# Side-chain replacements in a minibinder against a Gordonia HNH endonuclease

The target was an HNH endonuclease from Gordonia.

Target sequence: MLGEHSTPITAPDDGNGNGNGNGNGNGHPRPSGLIVVTNRGPAPPADPTGHGGHQHPPPGAWTYAPSARLRNQILHSDHTCRYPLCSRPSHECELDHLVKFDHADPSAGGWTVALNLIPLCTPDHHRKHQALWTPTMHTDRTITWHNPTTGQDITTHPR

Starting binder: GLYPPMSKEDARAVYKKNKKKHDALREREYNGDDSPETLAKIAQYEVILVYILQEYFPDEYKQ

The predicted pose of the binder on its target:
């Protein structure tokens, strides 16, 4: 009953059409999390600055709140909370900046772009802040979660 | 390891039992029970469930 999702996301330069490059065949409501697995190795980690690989800011990148279009693109890619083992619907979640947004100088912080945003339900947003599991985003929206206490790693995919 | 070697079938049953307990605690948390005991149990189940997934079902869990 475990989900699997395997489509490449290779669009580091994402203006407004973030969902276009997701590679996750849209329109598949998969509450069970089952998806197709490929034999590809993992995509590279996303840009550690939180700029999503953009050289120039796409529209809205320096605004804290994601646009409705960006939010909808993320929710279509990620139907549930992206924290490990959680199945809360993503429409009930907050969109969390993986690299912190800088309110004093938005250009210097993490940007409001798809590869810097994940849906997290409120309790899992708190867990992420406590660093019980720490995420690394990849250019295909695969997230590797590392538990620094146990050394375990687990991967979640957009679905 | 946390469990003696098991068949995949037995591991799936153990996973399902532990996942049910985990999910019940998550539901209590969502309804306002954020006591240290509830949160600690959730964290313990996360460790157990991830262990089973990595040992027996590495190709199946993609969330």
């Amino acid at each position: 009953m475990l989900g699997e999702h395997s489509t490449p996301i290779t669009a580091p330069d994402d203006g407004n059409g973030n969902g276009n490059g997701n590679g996750n065949g849209n329109g598949h409501p998969r509450p069970s999390g089952l998806i197709v697995v490929t034999n590809r190795g993992p995509a590279p980690p996303a840009d550690p600055t939180g700029h999503g690989g953009h050289q120039h800011p796409p529209p809205g990148a320096w605004t804290y709140a994601p646009s409705a279009r960006l939010r909808n693109q993320i929710l279509h890619s990620d139907h549930t909370c992206r924290y490990p083992l959680c199945s809360r619907p993503s429409h009930e979640c907050e969109l969390d900046h993986l690299v912190k947004f800088d309110h004093a100088d938005p250009s210097a912080g993490g940007w409001t772009v798809a590869l810097n945003l994940i849906p997290l339900c409120t309790p899992d947003h708190h867990r992420k802040h406590q660093a019980l599991w720490t995420p690394t985003m990849h250019t295909d929206r695969t997230i590797t979660w590392h538990n620094p206490t146990t050394g375990q790693d687990i991967t979640t995919h957009p679905r | 390891g946390l469990y003696p070697p098991m068949s995949k079938e037995d591991a799936r049953a153990v996973y399902k039992k532990n996942k049910k307990k985990h999910d019940a605690l998550r539901e209590r948390e969502y309804n306002g029970d954020d006591s240290p005991e509830t949160l600690a149990k959730i964290a313990q189940y996360e460790v157990i469930l991830v262990y089973i997934l990595q040992e027996y079902f590495p190709d199946e869990y993609k969330q």

Every structure and binding outcome described here came from computation, and none from experiment.

## Trial 1: Glu29Ala, Leu49Ile, Glu60Pro

The binder received alanine in place of Glu29, isoleucine in place of Leu49 and proline in place of Glu60. Glu29, in helix 1, had touched target Pro123 and formed a salt bridge with Arg127. Leu49, in helix 2, lay against target Leu85, while loop residue Glu60 had no lasting partner.

The combination was expected to hurt. The binder docked differently, keeping both packing contacts but losing the salt bridge, a plausible cause.

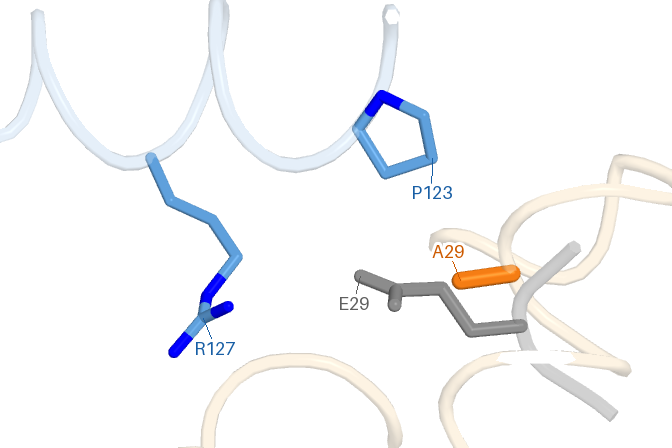
Glu29Ala beside target Pro123 and Arg127, with the old side chain gray, the new one orange and target residues blue. The close-ups each come from a single predicted structure, whose polar contacts are dashed; the description keeps to bonds found in a majority of the models.

## Trial 2: Glu29Lys, Val50Asn

Lysine went in place of Glu29, and asparagine in place of Val50, which had nestled among target Trp133, Gln152 and Ile154.

By the model, binding became far less likely, and no reliable arrangement emerged. Lysine may have repelled target Arg127, and polar asparagine probably suited the largely hydrophobic patch poorly.

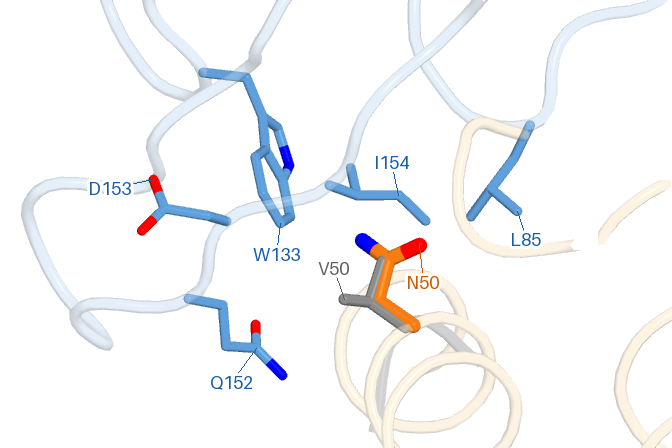
Val50Asn overlaid on the earlier pose, near target Trp133, Gln152 and Ile154.

## Trial 3: Tyr30Gln, Leu53Phe, Gln63Leu

This trial put glutamine in place of Tyr30, phenylalanine in place of Leu53 and leucine in place of Gln63. Tyr30 had covered target Arg88 and Pro123, and Leu53 grazed Leu85 and Ile154. Terminal Gln63 touched target Thr156 and hydrogen-bonded to the Tyr83 and Cys86 backbones.

Predicted binding was essentially unchanged, so the starting design stayed. Gln30 retained only target Arg88, and binder residues 61 and 63 lost their hydrogen bonds. Phe53 settled against target Ile154, perhaps compensating.

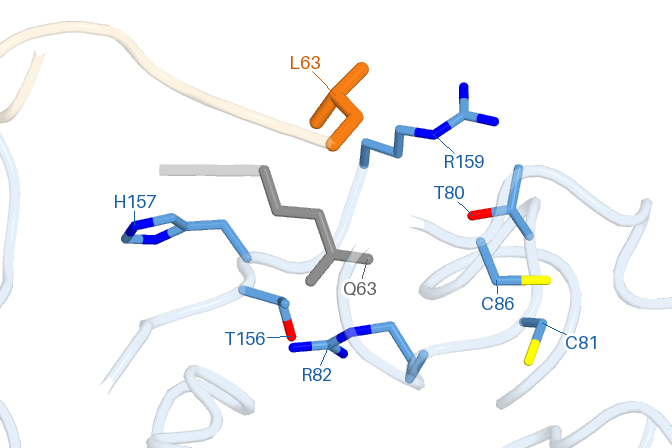
Gln63Leu near target Cys86, Thr156 and His157.

## Trial 4: Arg26Val, Tyr30Leu, Lys62Asn

The replacements were valine in place of Arg26, leucine in place of Tyr30 and asparagine in place of Lys62. Arg26, in helix 1, had paired with target Asp124 while lying against like-charged Arg127. Lys62 touched target His157.

They were expected to hurt greatly. No dependable complex was predicted, possibly because valine could not neutralize target Asp124.

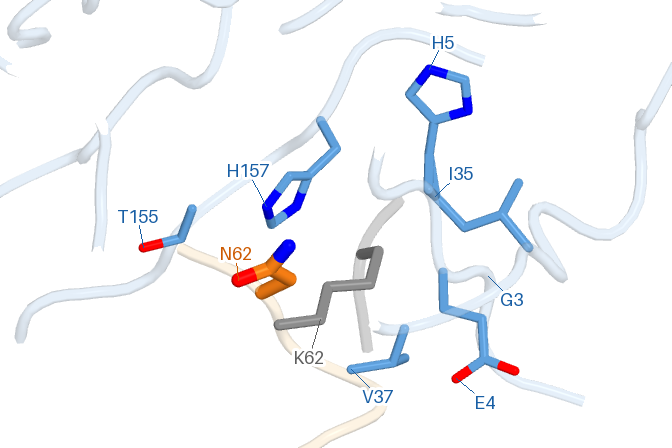
Lys62Asn overlaid on the earlier pose, near target Ile35, Thr155 and His157.

## Trial 5: Val47Tyr, Val50Ala, Tyr51Arg

Helix 2 received tyrosine in place of Val47, alanine in place of Val50 and arginine in place of Tyr51. Val47 had touched target Thr150 and made a backbone hydrogen bond to Gln152, which Tyr51 brushed. Val50 occupied the target's Trp133 patch.

The variant was much less likely to bind, by the model. In a different pose, Tyr47 took over Val50's partners, Ala50 reached only target Ile154, and Arg51 found none. Exchanging large and small side chains probably spoiled the fit.

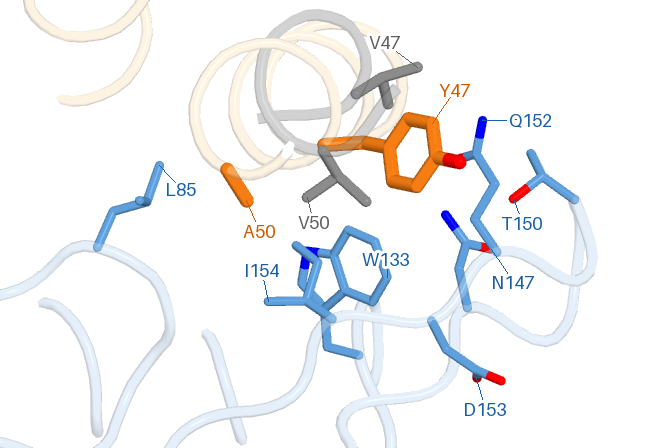
Val47Tyr and Val50Ala near target Trp133, Gln152 and Ile154.

## Trial 6: Glu29Arg, Leu39Gln

Arginine was put in place of Glu29, the partner of target Arg127, and glutamine in place of Leu39, which skimmed that residue from helix 2.

The pair was expected to hurt badly. Arg29 bridged to target Asp124 but brought positive charge beside Arg127, probably an unfavorable trade. Gln39 remained peripheral, and Gln63 lost its hydrogen bonds as the binder shifted.

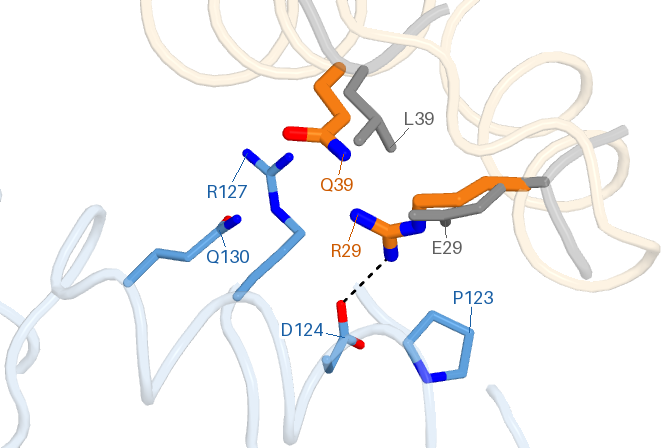
Glu29Arg and Leu39Gln near target Pro123, Asp124, Arg127 and Gln130.

## Trial 7: Arg26Leu, Glu27Ser

Leucine in place of Arg26 accompanied serine in place of Glu27. The original residues had formed salt bridges with target Asp124 and Arg88, respectively.

Modelled binding became far less likely. Both bridges vanished, along with hydrogen bonds from the binder's tail, suggesting that charge pairing had helped position the binder.

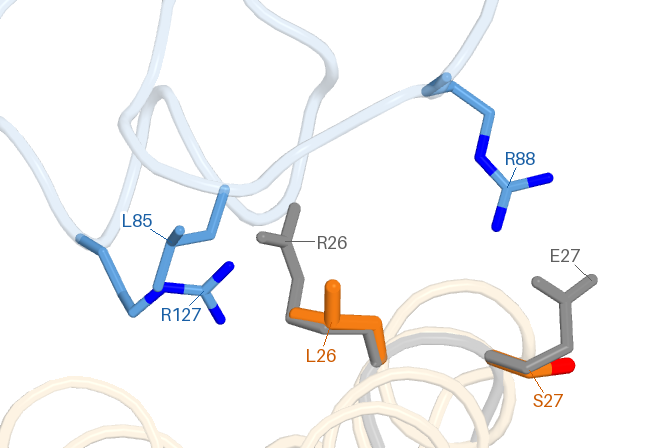
Arg26Leu and Glu27Ser near target Arg88 and Arg127, with the old binder overlaid on the new pose.

## Trial 8: Arg26Tyr, Leu53Gln, Gln63Tyr

The binder carried tyrosine in place of Arg26, glutamine in place of Leu53 and tyrosine in place of Gln63. These residues had supplied, respectively, the bridge to target Asp124, light hydrophobic contact and backbone-directed hydrogen bonds.

A large loss in binding was expected, and the model found no convincing placement. The missing charge at position 26 was again a suspect.

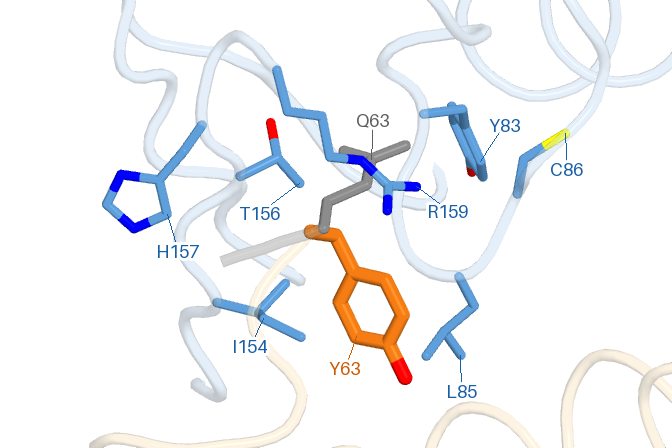
Gln63Tyr near target Tyr83, Cys86 and Thr156.

## Trial 9: Lys19Arg, Ile48Leu

This trial placed arginine in place of Lys19 and leucine in place of Ile48. Lys19 had grazed target Leu85 from helix 1, while Ile48 made no stable contact.

The pair was expected to help, and the variant became the running best. Arg19 lay against target Leu85 and hydrogen-bonded to its backbone, plausibly through arginine's longer reach. Leu48 stayed unengaged, though an indirect contribution was possible. Binder Leu2 gained target Gln152, while Gln54 lost a hydrogen bond.

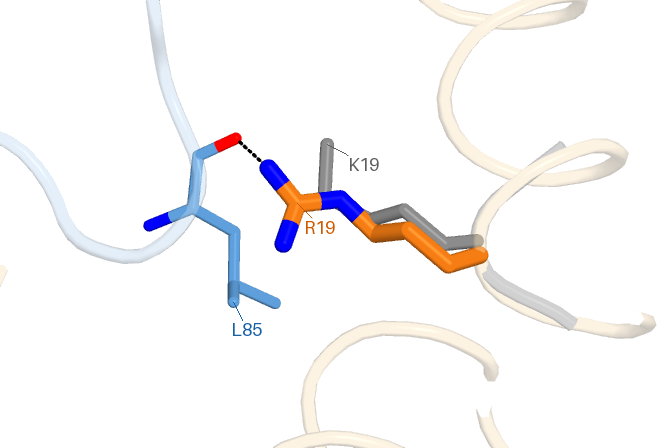
Lys19Arg beside target Leu85.

## Trial 10: Val14Ile, Tyr30Lys, Asp59Glu

The running best received isoleucine in place of Val14, lysine in place of Tyr30 and glutamate in place of Asp59. Only Tyr30 had a steady partner, target Arg88.

By the model, this variant was far less likely to bind. Lys30 reached target Glu92, but repulsion from Arg88 may have outweighed that salt bridge. The other two positions remained uninvolved.

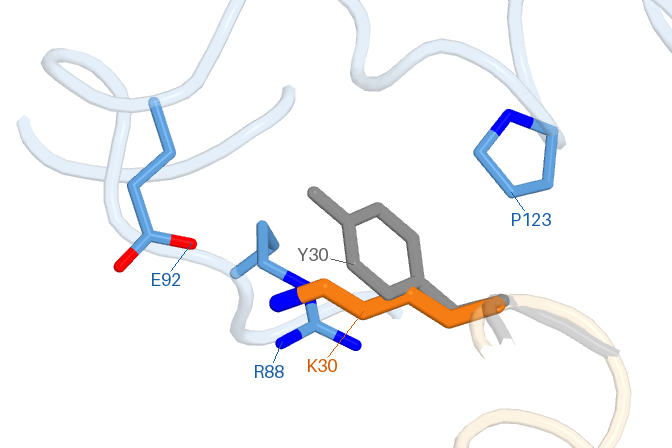
Tyr30Lys near target Arg88, Glu92 and Pro123, with the old binder overlaid on the new pose.

## Trial 11: Glu27Gln, Glu29Pro, Leu49Pro

Glutamine went in place of Glu27, and proline in place of both Glu29 and Leu49. Glu27 had been brushing target Arg88, Glu29 engaged Pro123 and Arg127, and Leu49 rested on Leu85.

These replacements were expected to hurt severely. The bridge to target Arg127 disappeared and contact with Leu85 weakened. Proline, lacking a backbone amide hydrogen, probably also strained both helices.

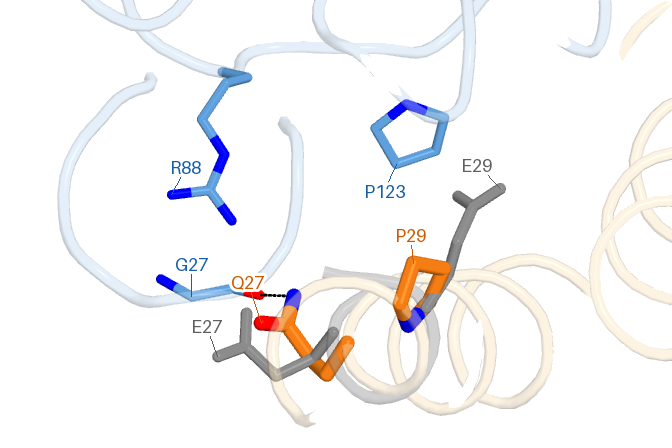
Glu29Pro and Glu27Gln near target Arg88 and Pro123, with the old binder overlaid on the new pose.

## Trial 12: His22Ala, Ile42Val

Alanine stood in place of His22, and valine in place of Ile42. The originals had lightly touched target Leu85 and Arg127, respectively.

Binding was less likely, by the model. Ala22 lost contact, but Val42 packed against target Arg127 and Gln54 regained its hydrogen bond, so the contacts did not readily explain the decline.

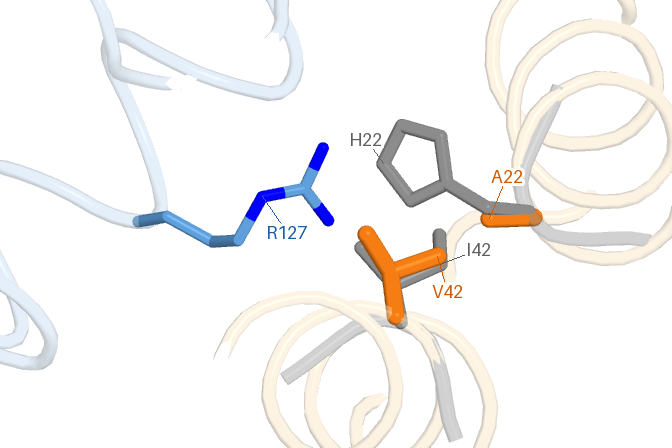
Ile42Val and His22Ala with target Arg127, the old binder overlaid on the new pose.

## Trial 13: Arg26Tyr, Asp59Met

Tyrosine was tried in place of Arg26, the partner of target Asp124, with methionine in place of the unengaged loop residue Asp59.

The model made binding far less likely and yielded no trustworthy pose. With Asp59 outside the interface, the lost salt bridge was the likelier cause.

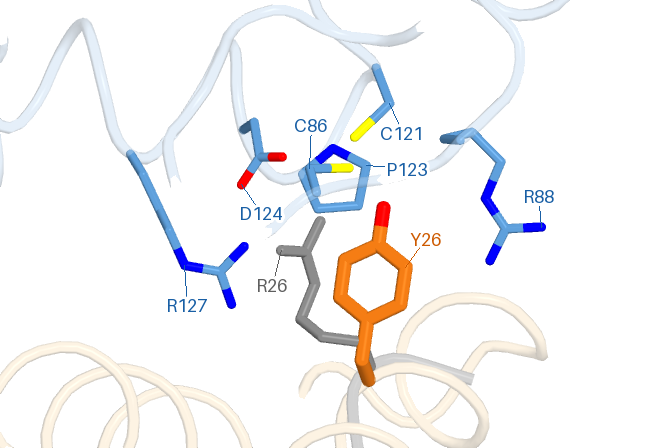
Arg26Tyr overlaid on the earlier pose, near target Cys86, Asp124 and Arg127.

## Trial 14: Arg26Lys, Tyr30Trp, Glu46Gln

The replacements were lysine in place of Arg26, tryptophan in place of Tyr30 and glutamine in place of Glu46. Arg26 had bridged to target Asp124, and Tyr30 touched Arg88. Glu46, in helix 2, contacted target Leu85, Trp133 and Arg127 but sat near like-charged Asp124.

This variant was more likely to bind, by the model, and became the running best. Lys26 kept the bridge and added target Cys86, while Trp30's broad ring spanned Arg88 and Pro123. Gln46 retained only target Leu85, shedding both attraction and repulsion. Added packing and charge relief may each have contributed.

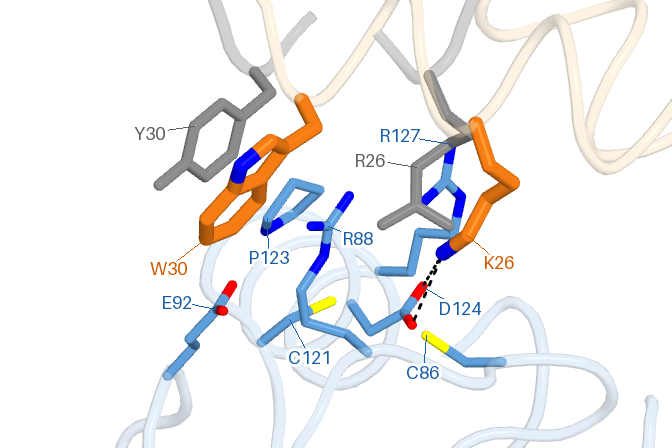
Arg26Lys and Tyr30Trp near target Cys86, Arg88, Pro123 and Asp124.

## Trial 15: Arg19Met, Lys26Met, Gln46Leu

Methionine went in place of both Arg19 and Lys26, and leucine in place of Gln46. Arg19 and Gln46 had contacted target Leu85, and Lys26 paired with Asp124.

The set was expected to hurt greatly. The binder adopted another pose, with Leu46 against target Pro84, Leu85, Trp133 and Ile154, Met26 on Arg127, and Met19 scarcely engaged. Extra hydrophobic contact apparently could not replace the salt bridge.

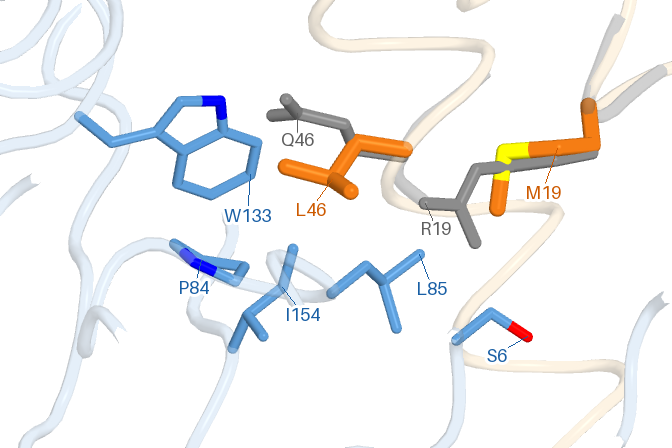
Gln46Leu and Arg19Met with target Pro84, Leu85 and Trp133, the old binder overlaid on the new pose.

## Trial 16: Leu2Pro, Arg19Ala, Leu39Glu

The binder took proline in place of Leu2, alanine in place of Arg19 and glutamate in place of Leu39. These had touched target Gln152, Leu85 and, faintly, Arg127, respectively.

The trio was expected neither to help nor to hurt, and was not retained. Ala19 lost contact, and the other two only skimmed the target. Arg19's hydrogen bond therefore seemed dispensable in this setting.

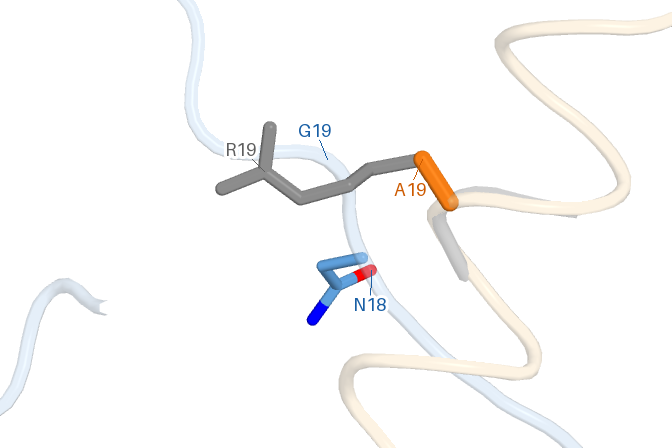
Arg19Ala near target Asn18 and Gly19, with the old binder overlaid on the new pose.

## Trial 17: Lys26Ile, Gln63Arg

Isoleucine in place of Lys26 came with arginine in place of Gln63. Lys26 had engaged target Cys86 and Asp124, while Gln63 contacted Leu85, Ile154, Thr156 and His157.

Binding was much less likely, by the model. The binder docked differently, with both new residues making only glancing contact. As with every uncharged residue tried at position 26, the missing bridge probably mattered.

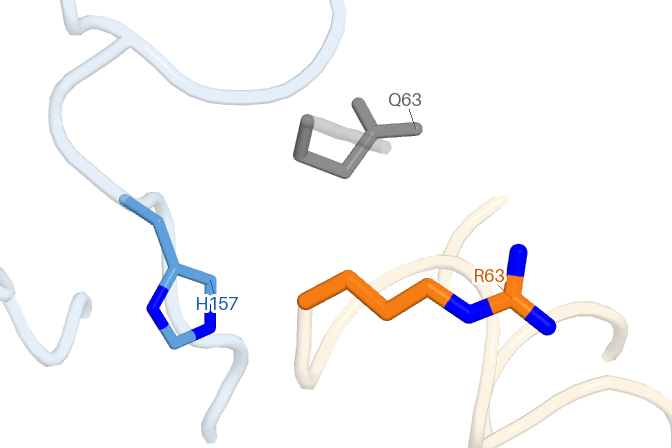
Gln63Arg near target His157, with the old binder overlaid on the new pose.

## Trial 18: Leu39Glu, Gln46Lys, Gln54Asn

Helix 2 received glutamate in place of Leu39, lysine in place of Gln46 and asparagine in place of Gln54. Leu39 had brushed target Arg127, Gln46 touched Leu85, and Gln54 hydrogen-bonded to the Asp153 backbone.

By the model, binding was about equally likely, and the running best stood. Asn54 preserved the hydrogen bond and Glu39 stayed peripheral. Lys46 lay against target Tyr83 and Leu85 and bonded to the Pro84 backbone, suggesting room for varied long polar side chains.

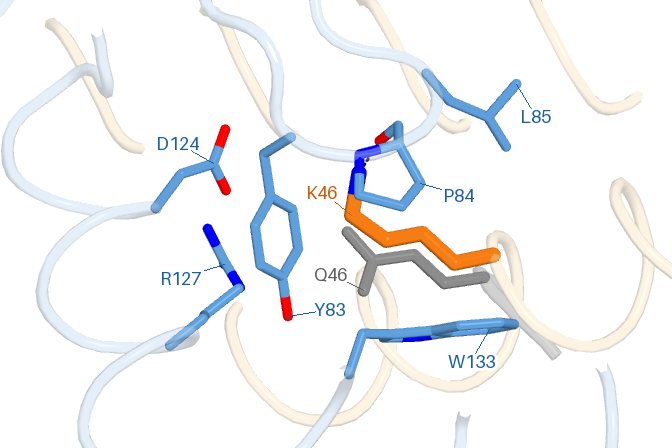
Gln46Lys near target Tyr83, Pro84 and Leu85.

## Trial 19: Glu29Ala, Trp30Ala

Alanine was put in place of both Glu29 and Trp30, which together had gripped target Arg88, Pro123 and Arg127.

This was expected to hurt substantially. The pose changed and neither alanine held the target, consistent with this end of helix 1 serving as an anchor.

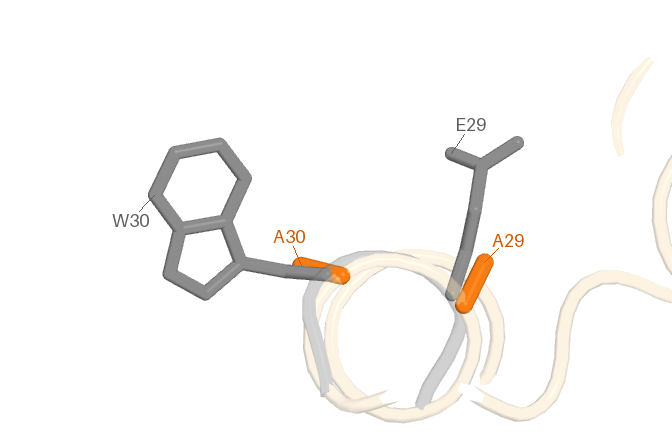
Trp30Ala and Glu29Ala, with the old binder overlaid on the new pose and no target residue close enough to draw.

## The final design and the target's preferences

The overall best came from trial 14 and carried Arg19, Lys26, Trp30, Gln46 and Leu48. It had a confidently predicted interface and was far more likely to bind than the starting design, by the model.

Final binder: GLYPPMSKEDARAVYKKNRKKHDALKEREWNGDDSPETLAKIAQYQVLLVYILQEYFPDEYKQ

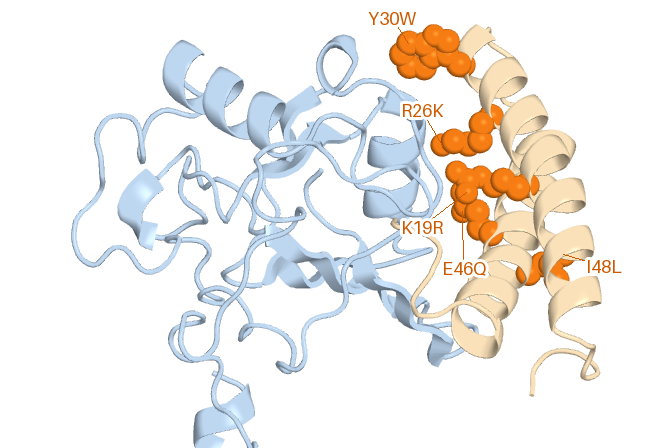
The final complex, with the target pale blue, the binder pale orange and side chains differing from the start as orange spheres.

Because replacements always came in groups, individual roles remained inferences. On helix 1, the predictions favored lysine or arginine at 26 facing target Asp124, and glutamates at 27 and 29 facing Arg88 and Arg127. Tryptophan at 30 suited target Arg88 and Pro123, although glutamine was tolerated in one combination.

On helix 2, they favored valines at 47 and 50 against the target's Thr150, Trp133 and Ile154 surface, with leucine at 49 and a long polar residue at 46 beside Leu85. An amide at 54 reached the target's Asp153 backbone. Binder positions 2, 19, 39 and 63 each tolerated some change.

The predictions argued against an uncharged residue at 26, positive charge at 29 or 30, alanine or asparagine at 50, and proline within the helices.